The target is phospholipase A2 from Apis dorsata.

Target sequence: IIYPGTLWCGHGNVSSSPDELGRFKHTDSCCRSHDMCPDVMSAGESKHGLTNTASHTRLSCDCDDKFYDCLKNSSDTISSYFVGEMYFNILDTKCYKLEHPVTGCGKRTEGRCLNYTVDKSKPKVYQWFDLRKY

Starting minibinder: NSNSLMSPEIEEYLKKHASLDELKQYLEGAKRTLDLAIKQYEKVKDKDSERAKELLRIMKEIVDFMIRVVDIMIKKLQ

In silico complex, binder last:
């Protein structure tokens, strides 16, 4: 199901070509770029030594961070707000990236870690991270 | 950060520049978002949790936005 006025925001896409965008072009272009993320983990998939136990696809933190920034800078203010709220605040998902082993959380708000502490003496490994609040 | 969806700038845009068709589409998008928030709220085990309270706050913000949009639509028809 796709957010009204977009072709790429939601489960799958309804575009007839990679260049086609819906009415909310700036929001939709953010979603298109996010959908084209090269490093994803489908529901139940194992990759990088991790397993995605969610019922939805999870993405690298690089893709999710770029998506966040893209939506925040979008001129389609209303649609980007709703799409961002759905993905970052309502869906309750995580992203993965290489980082030194996490040892704890320095600051937590509404169940989200805002500041991870890490062991810089050890090599980076793939781990799950909370998304920023939108 | 636009944590408040109905800022003065957005309200002015909707009043002055949005067509009735555009306003209807904003309502459809808001309804889609509200439906997801309700669905996630139903999954929360502890309804007194901070997560449940967050989802209720999000639902209220969406409903408030929808009321304001409908009010603008009514005034455009007058």
């Amino acid at each position: 199901i796709i957010y009204p006025g977009t072709l790429w925001c939601g489960h799958g896409n309804v575009s007839s070509s990679p260049d086609e965008l819906g009415r909310f072009k700036h929001t939709d272009s953010c979603c298109r770029s996010h959908d084209m993320c090269p490093d994803v983990m489908s529901a139940g998939e194992s990759k990088h030594g991790l397993t995605n136990t969610a019922s939805h696809t999870r993405l690298s933190c690089d893709c999710d961070d770029k998506f966040y920034d893209c939506l925040k800078n979008s001129s389609d203010t209303i649609s980007s707000y709703f799409v961002g709220e759905m993905y970052f605040n309502i869906l309750d998902t995580k992203c993965y990236k290489l980082e030194h082993p996490v040892t704890g959380c320095g600051k937590r708000t509404e169940g989200r870690c805002l500041n991870y502490t890490v062991d810089k003496s050890k090599p980076k490994v793939y781990q799950w991270f909370d998304l920023r609040k939108y | 950060n636009s944590n408040s969806l109905m800022s003065p700038e957005i309200e002015e845009y909707l009043k002055k520049h949005a067509s009735l068709d555009e306003l209807k589409q904003y309502l459809e998008g808001a309804k889609r978002t509200l439906d997801l928030a309700i669905k996630q709220y139903e999954k929360v085990k502890d309804k007194d949790s901070e997560r449940a309270k967050e989802l209720l706050r999000i639902m209220k913000e969406i409903v408030d936005f929808m009321i304001r949009v409908v009010d603008i639509m009514i005034k455009k028809l007058q």

All structures here are computed, and every statement about binding rests on a predicted score for the interface, not on a measurement.

Round 1 applies Ser2Leu + Glu22Trp to the starting design, and predicted affinity decreases. The binder docks differently: its residue 22 leaves target Arg23 for Leu91 and the backbone of Ile90, while binder Leu2 finds target Asn13. Neither edit can be blamed alone, and the start remains the running best.

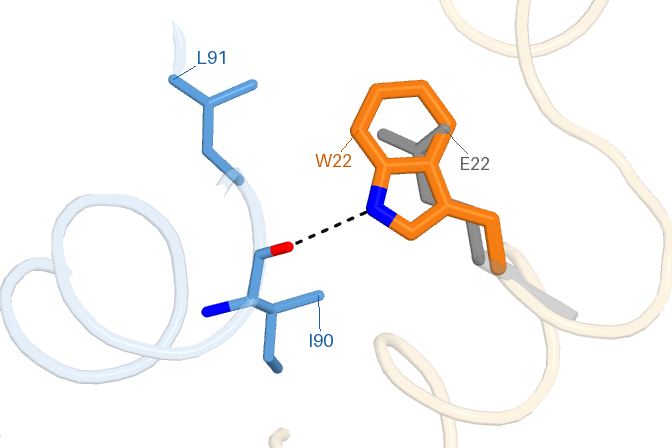
Glu22Trp with target Ile90 and Leu91, the old binder overlaid on the new pose (old side chain gray, new orange, target blue). These views use one predicted model apiece and draw its polar contacts as dashes; the text follows the consensus of the predictions, so the two can differ.

Round 2, Ser2Lys + Ile10Trp + Glu22Arg + Gln25Lys, is predicted to be neutral. In a changed pose, binder residue 10 trades target Thr77 and Ile78 for the target's N-terminal loop and Leu91, and binder Arg22 forms a salt bridge with target Asp92. The new contacts may simply offset the old. The edits are dropped.

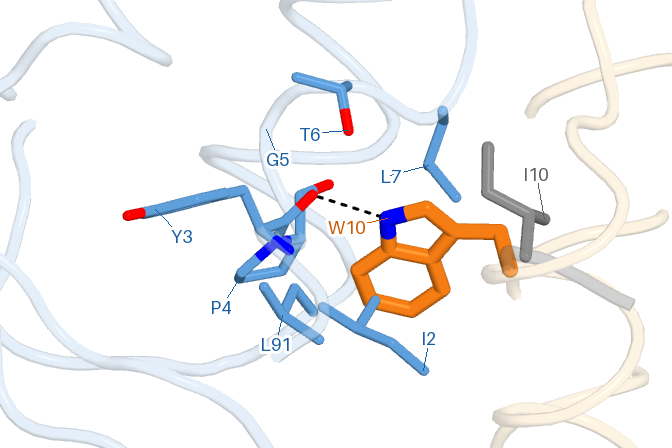
Ile10Trp among target Ile2, Tyr3, Pro4, Leu7 and Leu91, with the old binder superposed on the new pose.

Round 3 tries Ser2Val + Ala37Met + Arg51Asn + Arg57Lys, which is far inferior by the score and is discarded. Beforehand, binder Ala37 lies against target Ile90, Arg51 hydrogen-bonds to the backbone of target Asn89 and Ile90, and Arg57 pairs with target Glu110. The variant cannot be placed reliably, so its contacts offer no explanation.

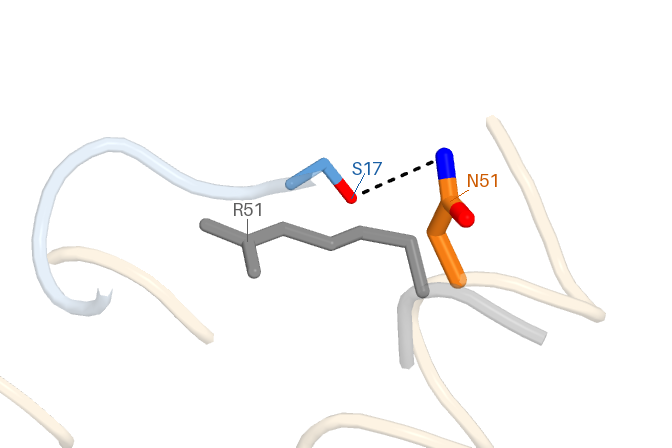
Arg51Asn and target Ser17, with the old binder superposed on the new pose.

In round 4, Leu5Ile + Leu36Phe is predicted to be beneficial. In the binder's second helix, Phe36 keeps leucine's contacts with target Met86 and Ile90 and adds Leu91, plausibly covering this hydrophobic patch more fully. Binder loop residue 5 stays on target Tyr81 but exchanges Phe82 for Ile78. The contributions cannot be separated, and both edits enter the running best.

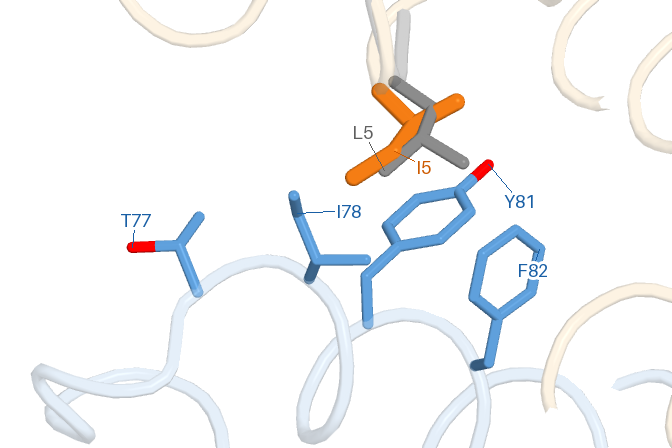
Leu5Ile beside target Thr77, Ile78, Tyr81 and Phe82.

Round 5 makes Ile5Phe + Glu22Met, and predicted affinity decreases. The binder repositions, with Phe5 on target Phe82 instead of Ile78 and Tyr81, and Met22 on target Ile90 instead of Arg23. As in round 1, a hydrophobic residue 22 may encourage another docking arrangement. Neither edit is kept.

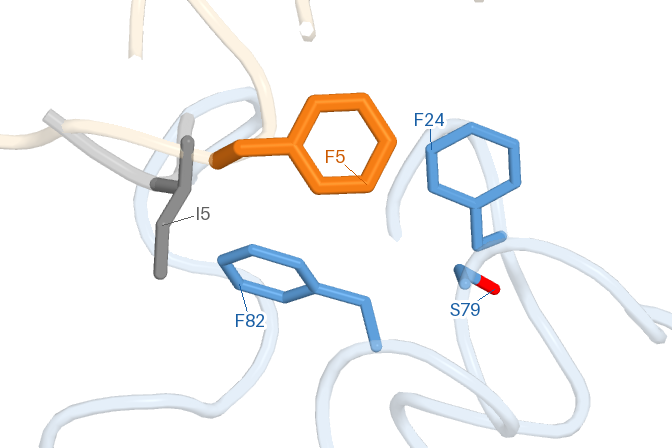
Ile5Phe with target Phe24, Ser79 and Phe82, the old binder overlaid on the new pose.

Round 6, Gly29Leu + Phe36Tyr + Gln40Lys + Arg51His, is predicted to be harmful. Binder Leu29 reaches target Ile1, Phe24 and Ser79, and Tyr36 adds target Pro4. However, binder His51 lacks arginine's hydrogen bonds to the target backbone, and binder Gln25 loses its bond to target Arg23. These losses may outweigh the added packing, and the running best stands.

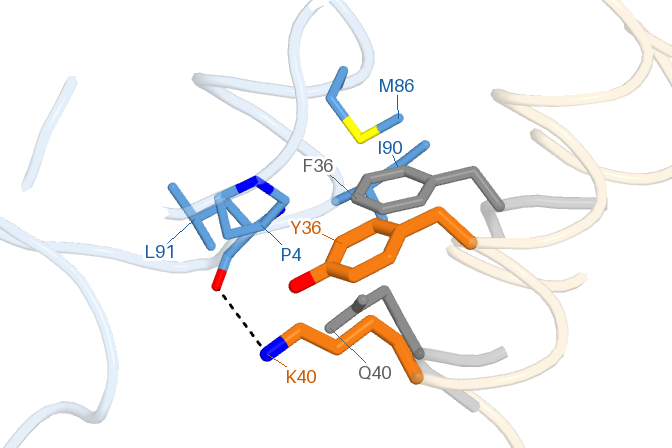
Phe36Tyr + Gln40Lys near target Pro4, Met86, Ile90 and Leu91.

Round 7 introduces Ser4Pro + Ile10Val and leaves predicted affinity about the same. Binder Pro4 rests on target Tyr81, which serine only grazes, while the smaller Val10 in the first helix keeps target Ile78 but gives up Thr77. The trade appears even and is not adopted.

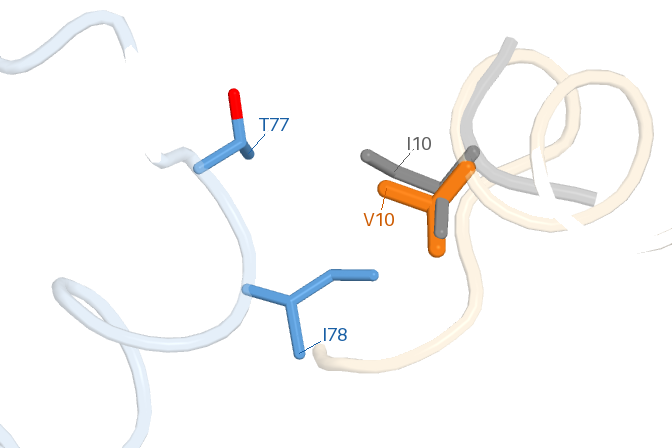
Ile10Val next to target Thr77 and Ile78.

In round 8, Asp21Asn + Ile58Thr is predicted to be strongly deleterious. Ile58, in the binder's third helix, lies against target Glu85 and Ile90; Thr58 instead meets target Arg23 and Ile78 in a different pose. Binder residue 21 loses its charge and its faint contact with Arg23. Either change could unsettle the original arrangement, and both are dropped.

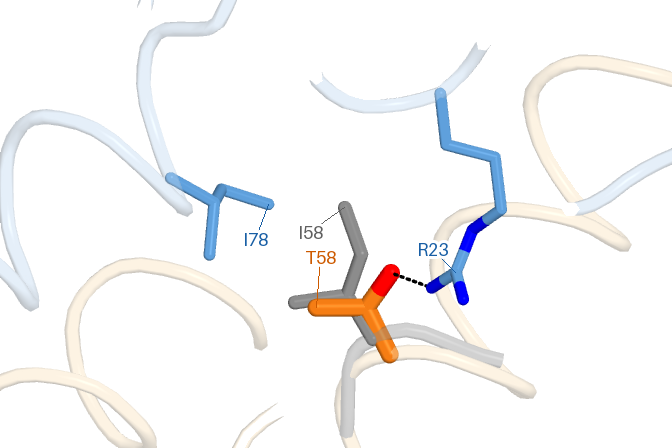
Ile58Thr with target Arg23 and Ile78, the old binder overlaid on the new pose.

Round 9 tests Gln25Leu + Tyr26His, which is slightly superior by the score. In the binder's second helix, Leu25 gives up glutamine's hydrogen bond to target Arg23 but stays against Arg23 and Phe24 and adds Pro4. Binder His26 keeps tyrosine's partners, target Phe24 and Ile78. Nonpolar packing may suit this spot, though neither edit is isolated. Both join the running best.

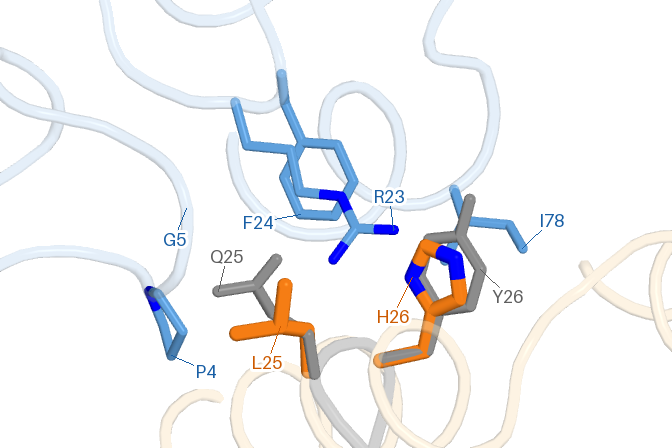
Gln25Leu + Tyr26His among target Pro4, Gly5, Arg23, Phe24 and Ile78.

Round 10, Glu22Tyr + Glu28Val + Arg32Trp + Ile62Trp, is inferior by the score. Binder Trp32 spreads over the target's N-terminus and Met86, and Trp62 engages target Tyr81, Phe82 and Glu85. Meanwhile binder Thr33, Ala37 and Arg51 lose contacts with target Met86, Ile90 and Asn89, respectively. The large rings may push existing packing apart, and the set is rejected.

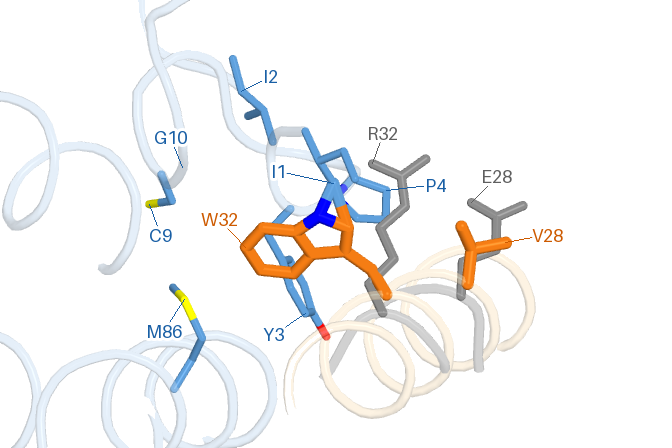
Arg32Trp + Glu28Val near target Ile1, Ile2, Tyr3, Pro4, Gly10 and Met86.

Round 11 brings Ile5Phe + Ser19Pro, predicted to be harmless. Binder Phe5 adds target Phe82 to Ile78 and Tyr81, while binder loop residue 19 still only brushes target Arg23. Phenylalanine is tolerated here, which casts suspicion on Glu22Met in round 5. The running best is unchanged.

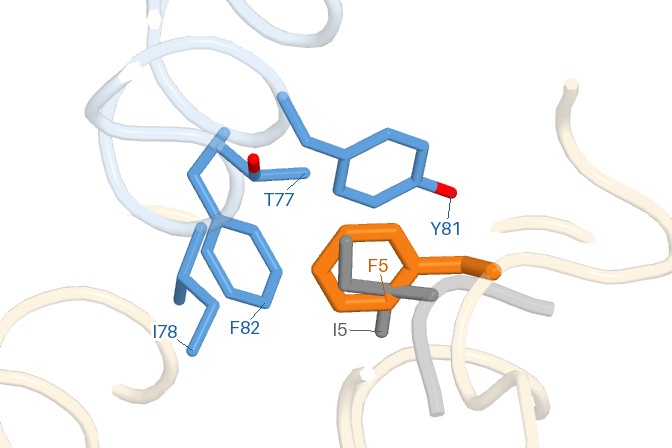
Ile5Phe beside target Thr77, Ile78, Tyr81 and Phe82.

With Glu22Tyr + Leu25Asp + Glu28Ile + Leu55Asp in round 12, predicted affinity decreases sharply. Two binder leucines become charged: Leu25, which covers target Pro4, Arg23 and Phe24, and Leu55, which covers target Ile90. The pose changes, and binder Asp55 pairs with target Arg23. The cost of burying carboxylates on nonpolar surfaces is a likely cause. Nothing is carried forward.

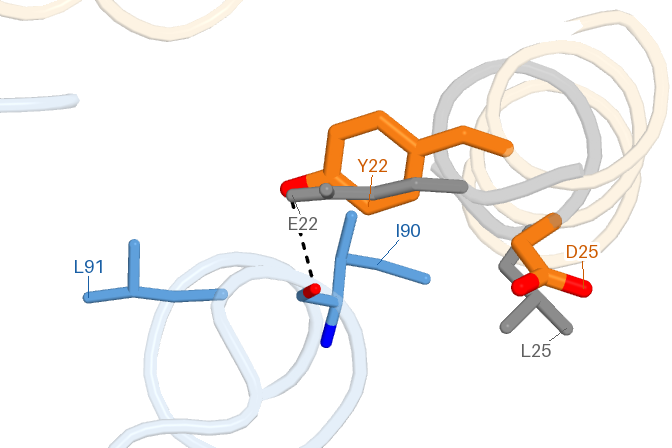
Leu25Asp + Glu22Tyr with target Ile90 and Leu91, the old binder overlaid on the new pose.

Round 13, Ser4Pro + Gln40Met, is level with the running best by the score. Binder Met40 sits on target Ile90 just as glutamine does, and binder Pro4 makes only glancing contact with target Tyr81. Little changes at either site, and the pair is set aside.

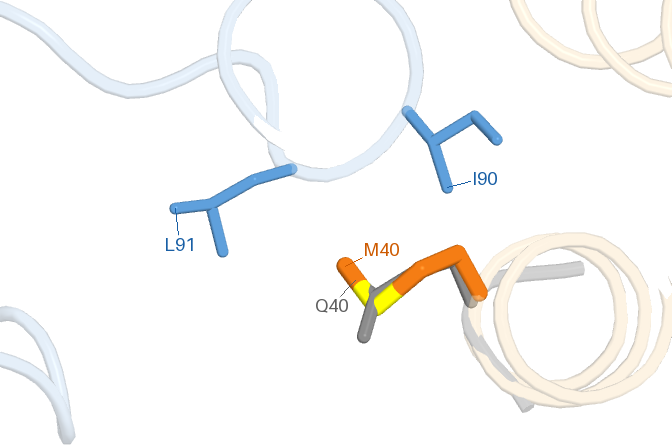
Gln40Met next to target Ile90 and Leu91.

In round 14, Ile5Tyr + Ile58Lys is predicted to be neutral. Binder Tyr5 hydrogen-bonds to target Glu85, and binder Lys58 forms a salt bridge with it while still lying on target Ile90. Binder residues 5 and 65 both lose target Ile78, perhaps cancelling the polar gains. Neither edit is retained.

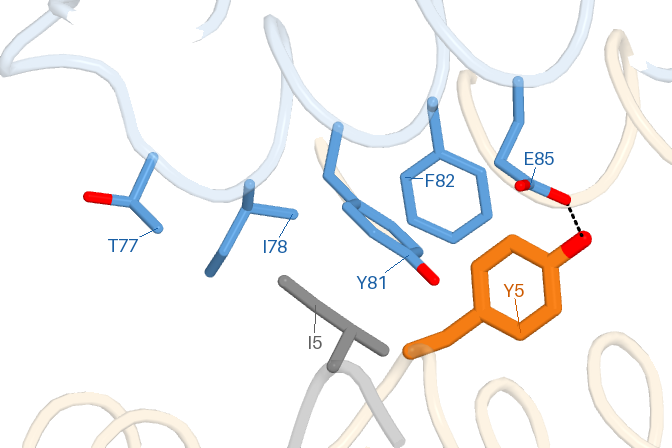
Ile5Tyr among target Thr77, Ile78, Tyr81, Phe82 and Glu85.

Round 15 pairs Ile5Leu + Gln40Met, and predicted affinity holds steady. Binder Leu5 touches target Phe82 as well as Ile78 and Tyr81, and Met40 stays on target Ile90. Restoring the original leucine has no evident cost, suggesting that Leu36Phe supplies the gain in round 4. The running best stays as it is.

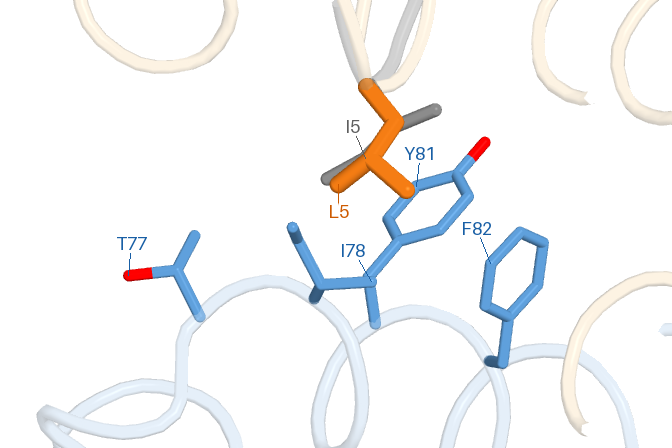
Ile5Leu beside target Thr77, Ile78, Tyr81 and Phe82.

Round 16, Ile5Leu + Arg32Pro + Gln40Met + Ile58Asp, is predicted to be very harmful. Comparison with round 15 points to binder Pro32, Asp58 or both. Proline loses arginine's hydrogen bond to the backbone of target Ile2 and may distort the binder's second helix. Aspartate abandons target Ile90 and puts a negative charge beside target Glu85. The variant is discarded.

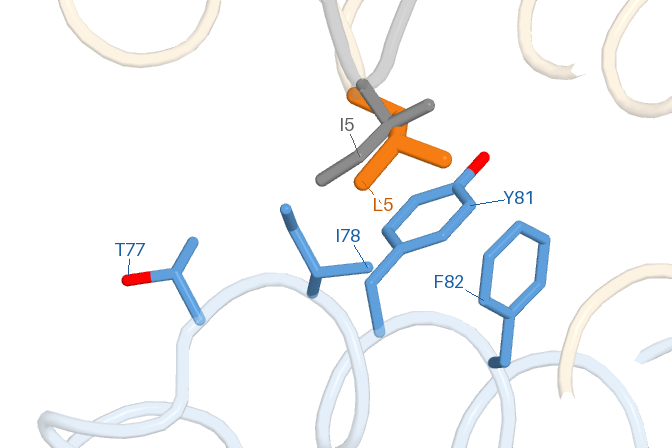
Ile5Leu in this variant, with target Thr77, Ile78, Tyr81 and Phe82.

Round 17 combines Ser19Pro + Arg32Met + Gln40Met + Asp71Glu, and predicted affinity increases slightly. Binder Met32 loses the backbone hydrogen bond but extends its packing from target Ile1 and Pro4 to Ile2, Tyr3 and Met86. Binder Asp21 gains a salt bridge with target Arg23, as it also does in neutral round 11. On the binder, Pro19 and Met40 have appeared in neutral variants and Glu71 makes no stable target contact, so Met32 is a plausible but unproven contributor. All four edits are kept.

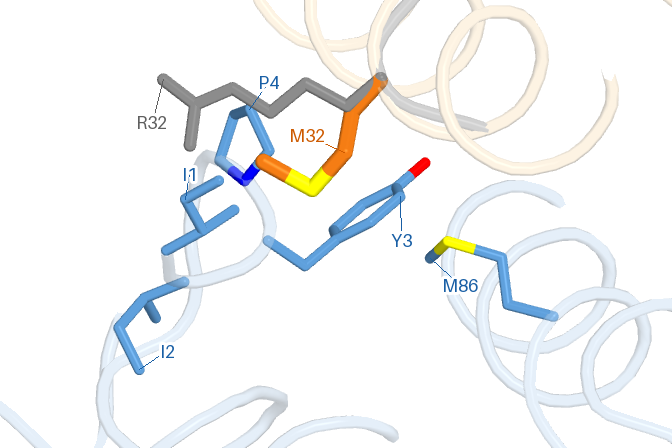
Arg32Met among target Ile1, Ile2, Tyr3, Pro4 and Met86.

The overall best is the round 17 design, far superior to the start by the score and with a confidently predicted interface. It carries Leu5Ile + Ser19Pro + Gln25Leu + Tyr26His + Arg32Met + Leu36Phe + Gln40Met + Asp71Glu.

Final sequence: NSNSIMSPEIEEYLKKHAPLDELKLHLEGAKMTLDFAIKMYEKVKDKDSERAKELLRIMKEIVDFMIRVVEIMIKKLQ

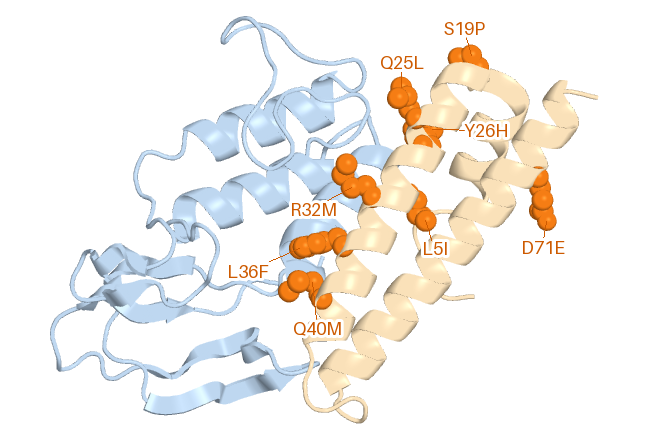
The final complex, with the target pale blue, the binder pale orange and side chains that differ from the start as orange spheres.

The predictions favor a largely nonpolar binder face. Target Met86, Ile90 and Leu91 are covered by binder Phe36, supported by Thr33, Ala37, Met40, Leu55 and Ile58. The target's N-terminal loop and Phe24 appear to suit nonpolar, nonaromatic side chains such as binder Leu25 and Met32. The target helix from Thr77 to Phe82 meets binder Ile5, Ile10, Leu14, His26, Ala30 and Phe65, with position 5 accepting aliphatic or aromatic residues. Around this core, the favored design keeps binder Arg51 on the backbone of target Asn89 and Ile90, and acidic Asp21 and Glu54 opposite target Arg23 and Lys133.

The cautions all come from combined edits. The predictions disfavor aspartate at binder positions 25 and 55, proline at 32, several bulky rings added at once, and short polar residues at 58, where the longer lysine is tolerated. They also favor leaving binder Glu22 alone, since no variant replacing it improves and most dock differently. Added contacts seem to help mainly when the existing pose and core packing survive.